# Fitting a nanobody to GlpE

Our target was GlpE, a bacterial thiosulfate sulfurtransferase.

Its sequence: MEFLLPSAAHQFLQANANALFVDCRSEMEYLFVGHPAGAIHVAWNDGPDWEINPHFVPSVRKLAGAGGERPVLLICRSGNRSAAAGEALEAAGFRNVYGVLHGFEGDLDAVHHRNAVNGWRFDGLPWEQC

The starting nanobody: QLQLVESGGGLVQAGGSLRLSCTASGSTYHAGWFRQGPGKEREFVASIDGSGGSTYYADSVKGRFTISRDNAKNTLYLQMNSLKSEDTAVYYCAAEEKTDSDIAVFHWGKGTRVTVSS

Predicted complex (target, then binder):
Amino acid sequence: MEFLLPSAAHQFLQANANALFVDCRSEMEYLFVGHPAGAIHVAWNDGPDWEINPHFVPSVRKLAGAGGERPVLLICRSGNRSAAAGEALEAAGFRNVYGVLHGFEGDLDAVHHRNAVNGWRFDGLPWEQC
Amino acid sequence: QLQLVESGGGLVQAGGSLRLSCTASGSTYHAGWFRQGPGKEREFVASIDGSGGSTYYADSVKGRFTISRDNAKNTLYLQMNSLKSEDTAVYYCAAEEKTDSDIAVFHWGKGTRVTVSS
């Protein structure tokens, strides 16, 4: 799978109206922290146990439809969950899987704060809460 | 385990003001308020980032409610002005526990009741 910088990912979504944009973070991250405008929530894992969601691949397939050719763009907090989620989608036959490099909140800075170095939200790209 | 305790709820007449507080037992990142009115689902009210620099509000409360935090006291505030009967709800504090991991762990308070009478 390929990782795109947030600006390139946003341009990709604008150029590919059929692309499925999936936020694979926890429900609280999606609703409370916020999420990219146009992203649909399908958690890769969630608390309290942080076990992999057994419905992740079936849910993405239901949204994307059959065939495996529809582009799927994944975003998580900083990119790690998107890599694992993308591997699961590719193993299930998805052929056009992308991730957002640095994710929604980006890397920790030197004082352990997010959204201060990189990421979708740091770059000022469209996002919303609820 | 991180604990959150809300306070400041009560009975107030329409047009009045209340200030809610939420004290955390430890450091938090993202924090905010949700509410649940009678017979309704829990809804977002306001949120604030870890530093306090970025705040966000539901459309129904913009211009009337102000969220803030004092990180030295591990306390989150919600100033509620120009209260309406529609604001009647149990108000819940929620906050992300500050950890070294990339996993975002959120906790909820038990809630504080706000009743706005006409």

The site spanned helices and loops of GlpE. It included a hydrophobic patch at M28, F32 and V33, acidic residues such as E105, and several arginines and histidines.

Nobody measured binding here, so every structure and outcome came from computation. Residues were numbered sequentially along each chain, without an antibody numbering scheme. Each mutant was built on the best design so far, the incumbent, and compared with it. We began with a nanobody that could not be placed confidently on GlpE.

## 1. H30N and K98F

The first mutant paired H30N in the binder's CDR1 loop with K98F in CDR3. Neither old residue had a reliable contact. The pair came out about level in the prediction and was dropped. N30 lay against target V33 and hydrogen-bonded to E105, while F98 rested on target H112 and H113, but these contacts brought no clear advantage.

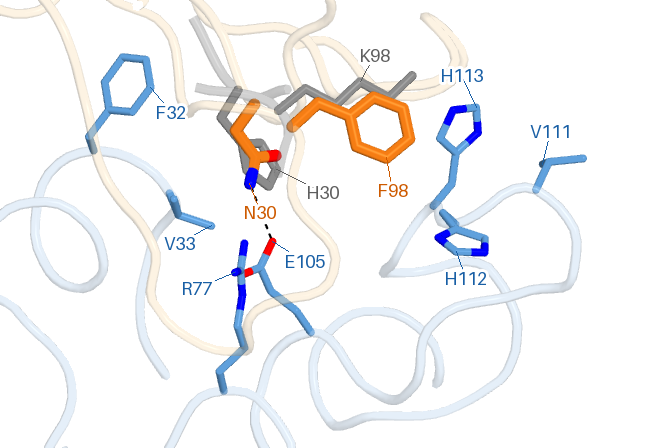
H30N and K98F with target V33, E105, H112 and H113, with old side chains in gray, new ones in orange and target residues in blue. Throughout, dashed lines are the polar contacts of just the one model drawn; the discussion ignores those that don't recur across predictions.

## 2. A31M

At the end of CDR1, A31M lengthened a small side chain that had no established partner. Predicted affinity hardly moved, and the starting design stayed. The extra hydrophobic bulk left the binder's placement uncertain.

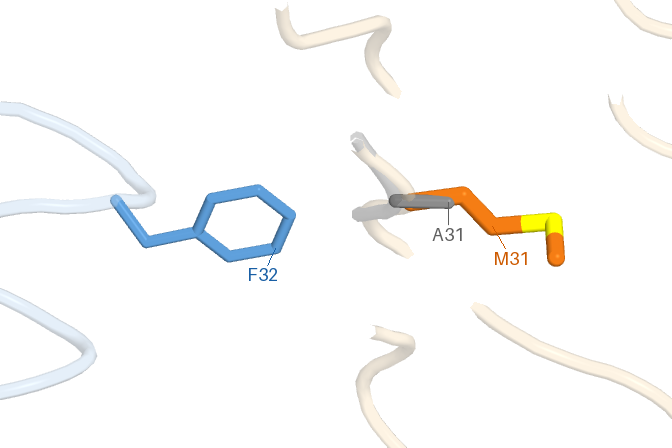
A31M, shown with target F32.

## 3. Y29F

Y29F removed the hydroxyl from a CDR1 tyrosine whose contacts were likewise undefined. This mutant came out neither ahead nor behind in the prediction and was set aside. With still no dependable pose, it told us little about the hydroxyl.

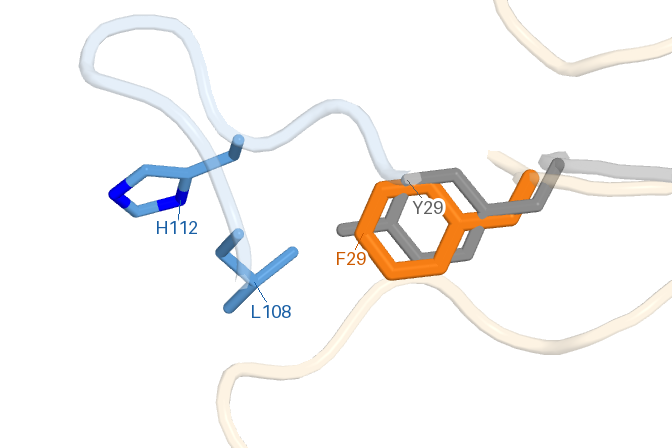
Y29F, shown with target L108 and H112.

## 4. S47T

At the start of CDR2, S47T added a methyl group to a serine with no assignable contacts. The replacement was expected to leave affinity much the same. The binder's position remained unresolved, and the serine stayed.

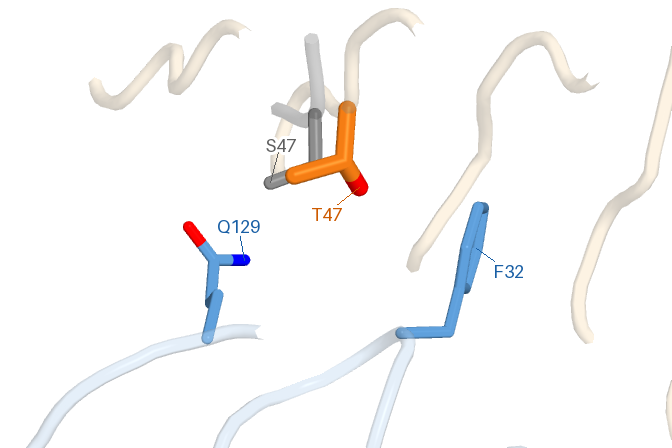
S47T, shown with target F32 and Q129.

## 5. S51G

Further into CDR2, S51G removed the side chain of another serine without a known partner. It came out far ahead in the prediction and became the incumbent. The binder now had a defined pose, although G51 only grazed target H113. So light a contact could hardly explain the gain. Glycine allows backbone angles that other residues resist, and it may have let the loop adopt a shape that suited GlpE.

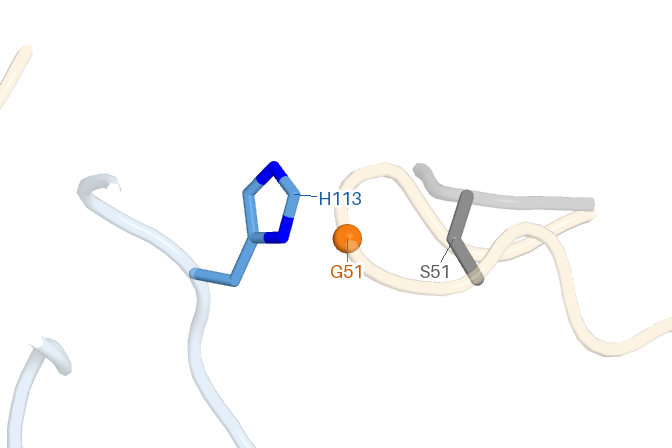
S51G, shown with target H113.

## 6. H30N and G51S

This mutant combined H30N with G51S, a return to serine. In the incumbent, H30 lay against target V33 and E105 and hydrogen-bonded to the latter, while G51 brushed target H113. Together the replacements were expected to reduce affinity sharply, and neither was kept. The binder could no longer be placed reliably. Losing the glycine was the likeliest cause, though a share for N30 could not be excluded.

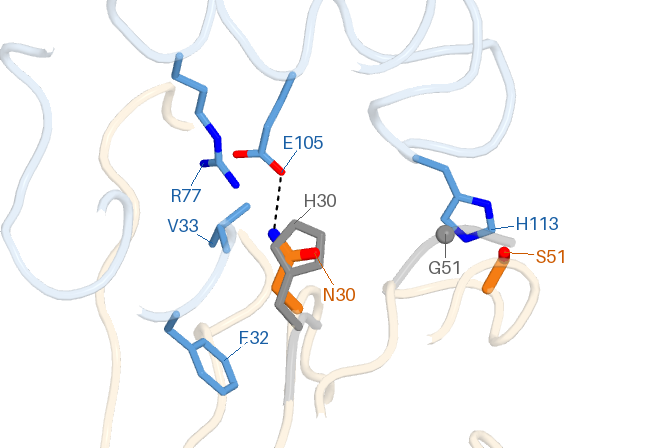
H30N and G51S, shown with target V33, E105 and H113.

## 7. H30L

H30L put a purely hydrophobic side chain where histidine had touched target V33 and bonded to E105. The mutant came out behind in the prediction, so histidine stayed. L30 settled against target F32 and V33 but could not make the hydrogen bond. Elsewhere, binder Y29 lost its contacts with target H113 and the R114 backbone, and binder D49 lost its salt bridge to target R121. Histidine probably helped align the neighbouring loops by serving a hydrophobic and a polar partner at once.

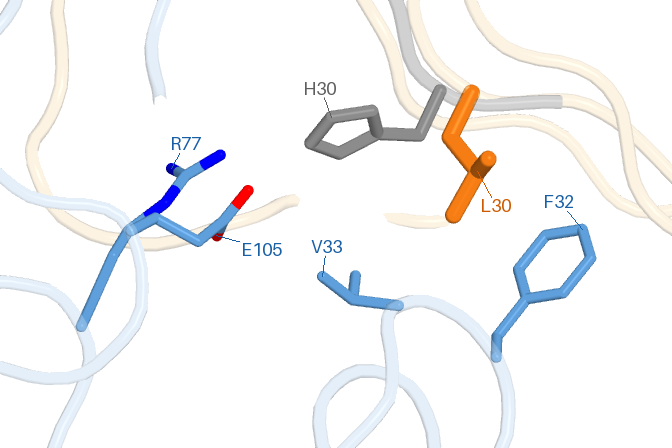
H30L, shown with target F32, V33 and E105.

## 8. A31T and A94Y

Two binder alanines changed next, through A31T in CDR1 and A94Y at the base of CDR3. Both had only skimmed target F32, and A94 also just reached M28. The pair was expected to enhance affinity greatly, and both joined G51 in the incumbent.

Y94 pressed against target M28 and F32 and hydrogen-bonded to the F32 backbone, whereas T31 made no lasting contact. Binder R42 gained a salt bridge to target E27, while binder S47 and F106 came away from F32. The tyrosine plausibly filled space over the hydrophobic patch and anchored itself with its hydroxyl, but neither replacement was tried alone, so the credit belonged to the pair.

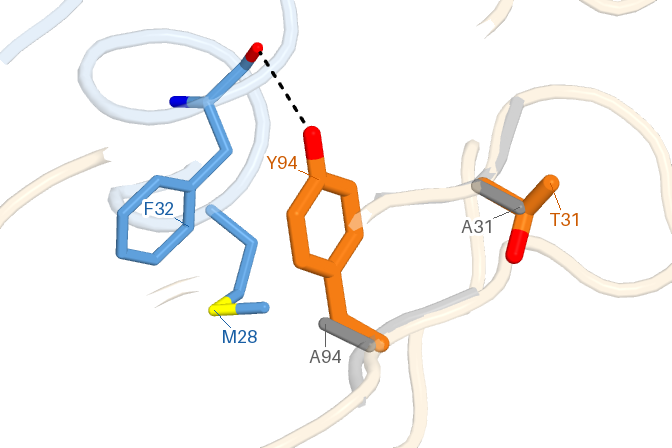
A31T and A94Y, shown with target M28 and F32.

## 9. A104S

In CDR3, A104S added a hydroxyl to an alanine that rested on target E29. This mutant came out far behind in the prediction and was discarded. S104 still rested on E29, so the contacts did not explain the loss. One possibility was that the hydroxyl sat in a tight space without a good bonding partner.

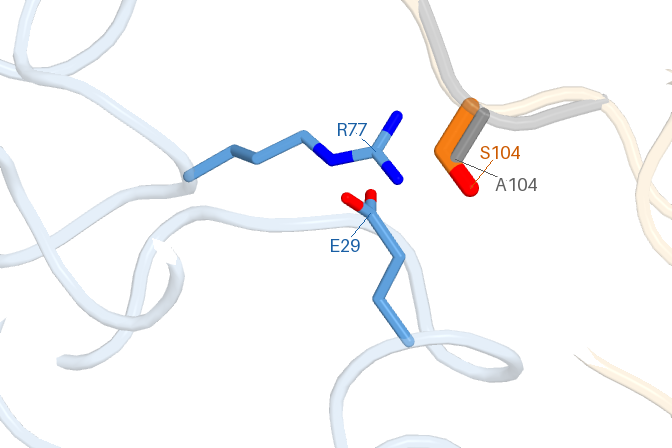
A104S, shown with target E29 and R77.

## 10. G52D

Back in CDR2, G52D introduced a negative charge at a glycine that had lightly touched target H113. The mutant came out ahead in the prediction and took over as incumbent.

D52 itself had no persistent contact with GlpE. However, the backbone of binder G51 now hydrogen-bonded to target H113, and binder D100 met target L108. The benefit was probably indirect, perhaps through loop shape, and it came even though binder D49 now lay near the like charge of target E105.

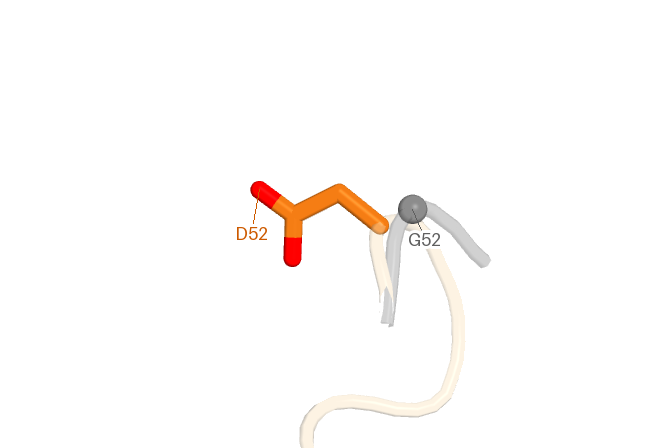
G52D, with no target residue near enough to be drawn.

## 11. Y56I

At the far edge of CDR2, Y56I exchanged an aromatic ring for a branched aliphatic side chain. The tyrosine had hydrogen-bonded to target R121 and leaned on W127. The replacement was expected to reduce affinity and was not retained. I56 kept the W127 contact but no longer engaged R121, suggesting that it lacked the reach to span both.

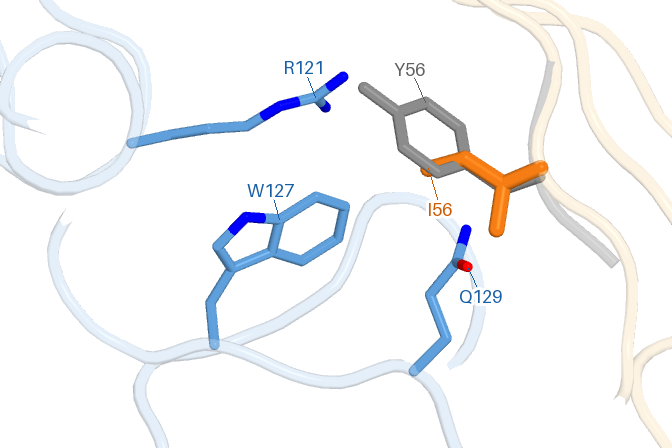
Y56I, shown with target R121, W127 and Q129.

## 12. S101Y and D102Y

S101Y and D102Y placed adjacent tyrosines in CDR3. S101 had made a backbone hydrogen bond to target R114. D102 had formed a salt bridge with that arginine, a hydrogen bond to target S78 and a backbone hydrogen bond to R81. In the prediction the mutant came out far behind, and the incumbent stood.

Y101 found no stable partner, while Y102 touched target L108 and made a backbone hydrogen bond to R77. Binder D100 also lost its hold on target L108 and H112. The bulky rings apparently disrupted a polar network, though this mutant could not separate their effects.

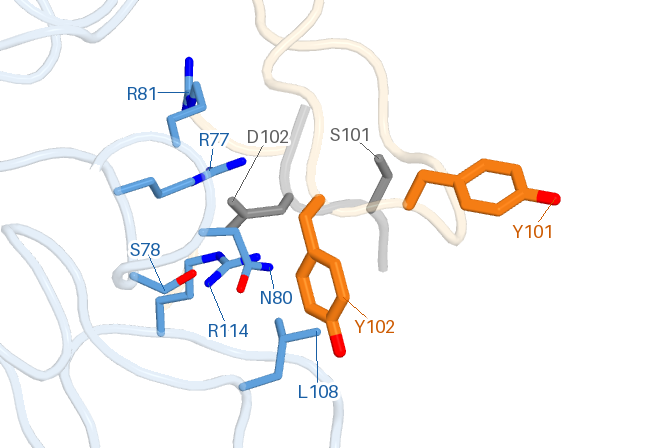
S101Y and D102Y, shown with target R77, S78, R81, L108 and R114.

## 13. D102Y

D102Y was then made alone, replacing the aspartate that linked target S78, R81 and R114. It too was expected to reduce affinity greatly, and it was rejected. Y102 merely lay against target N80, and binder D100 slipped off target L108. This replacement was therefore enough for a large loss, most likely because a big neutral ring could not stand in for a compact carboxylate beside R114.

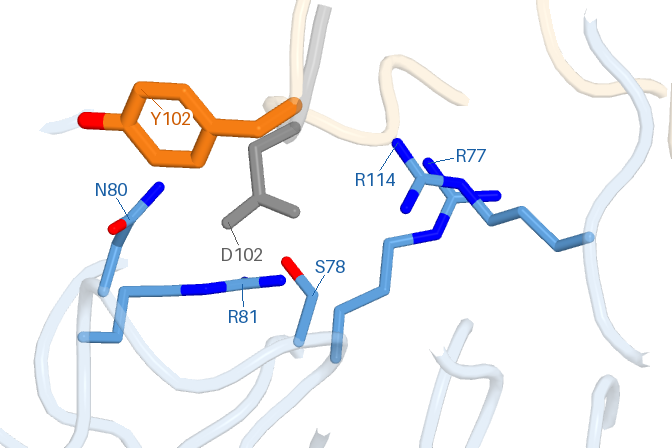
D102Y, shown with target S78, N80, R81 and R114.

## 14. Y56F and I103T

Here Y56F removed the hydroxyl from the tyrosine that bonded to target R121 and touched W127, while I103T shortened a CDR3 residue lying on target W50. The prediction was roughly a tie, which left the incumbent in place.

F56 contacted both R121 and W127, and T103 stayed on W50. Binder D102 gained contact with target R77 but lost its backbone bond to R81. Set beside Y56I, this suggested that the ring at position 56 mattered more than its hydroxyl, although the two replacements could have offset each other.

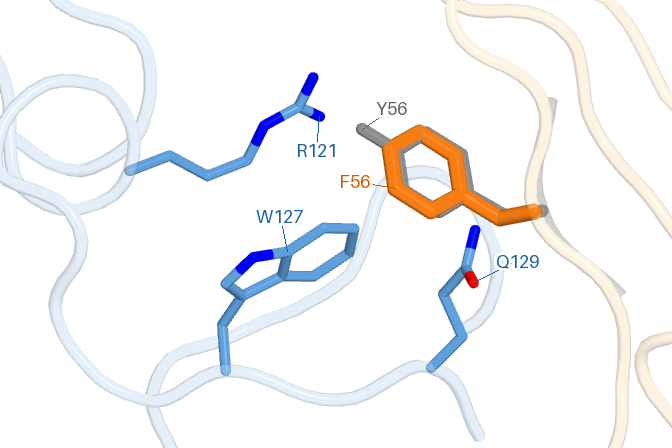
Y56F, shown with target R121, W127 and Q129.

## 15. H30P

H30P put proline into CDR1 in place of the histidine that touched target V33 and hydrogen-bonded to E105. A steep reduction in affinity was expected, and the histidine was kept. No trustworthy pose remained. Proline could not donate that hydrogen bond, and its rigid backbone may also have distorted the loop.

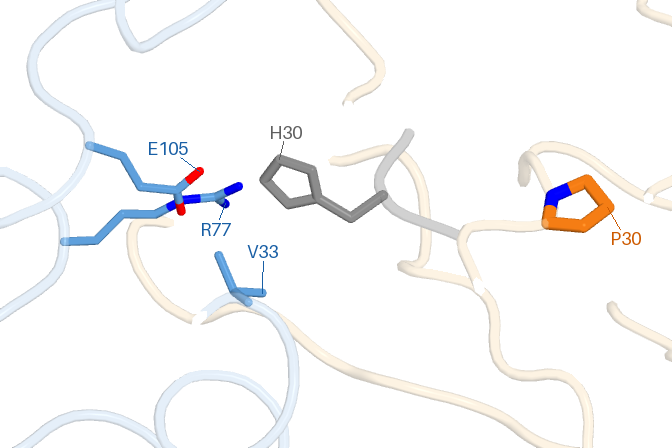
H30P laid onto the earlier design's pose, with target V33, R77 and E105.

## What the predictions favored

The best design carried A31T, S51G, G52D and A94Y. It came out far ahead of the start in the prediction, with a confidently modelled interface.

Its sequence: QLQLVESGGGLVQAGGSLRLSCTASGSTYHTGWFRQGPGKEREFVASIDGGDGSTYYADSVKGRFTISRDNAKNTLYLQMNSLKSEDTAVYYCYAEEKTDSDIAVFHWGKGTRVTVSS

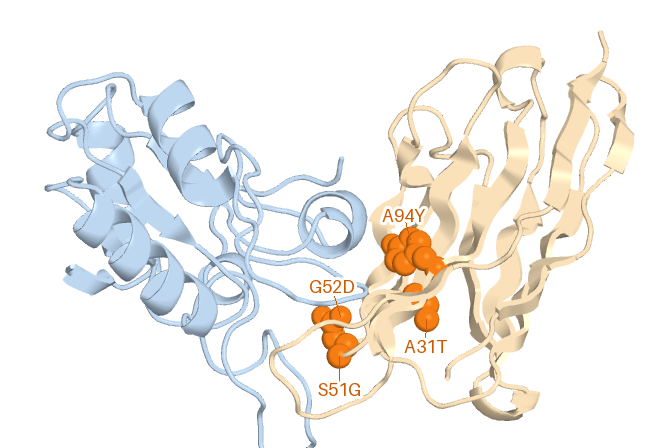
The whole final complex, with GlpE in pale blue, the binder in pale orange and side chains that differ from the start as orange spheres.

So what did GlpE want from a binder? Over target M28, F32 and V33, the predictions favored aromatic cover, supplied by binder F34, F44, F106, W108 and Y94, the last introduced together with T31. At the edge of that patch they favored histidine at binder position 30, bridging target V33 and E105. An aromatic ring at binder position 56 suited target R121 and W127.

Around this core they favored complementary charges, with binder D102 facing target R114 as the best-tested case. Binder R42, D49 and E96 also paired with target E27, R121 and R77, respectively, but were never varied. In CDR2, glycine at 51 and aspartate at 52 were preferred, probably for the shape they gave the loop.

The binder replacements to avoid, on these predictions, were leucine or proline at 30, isoleucine at 56, tyrosine at 102, serine in place of the small, nonpolar A104, and a return to serine at 51.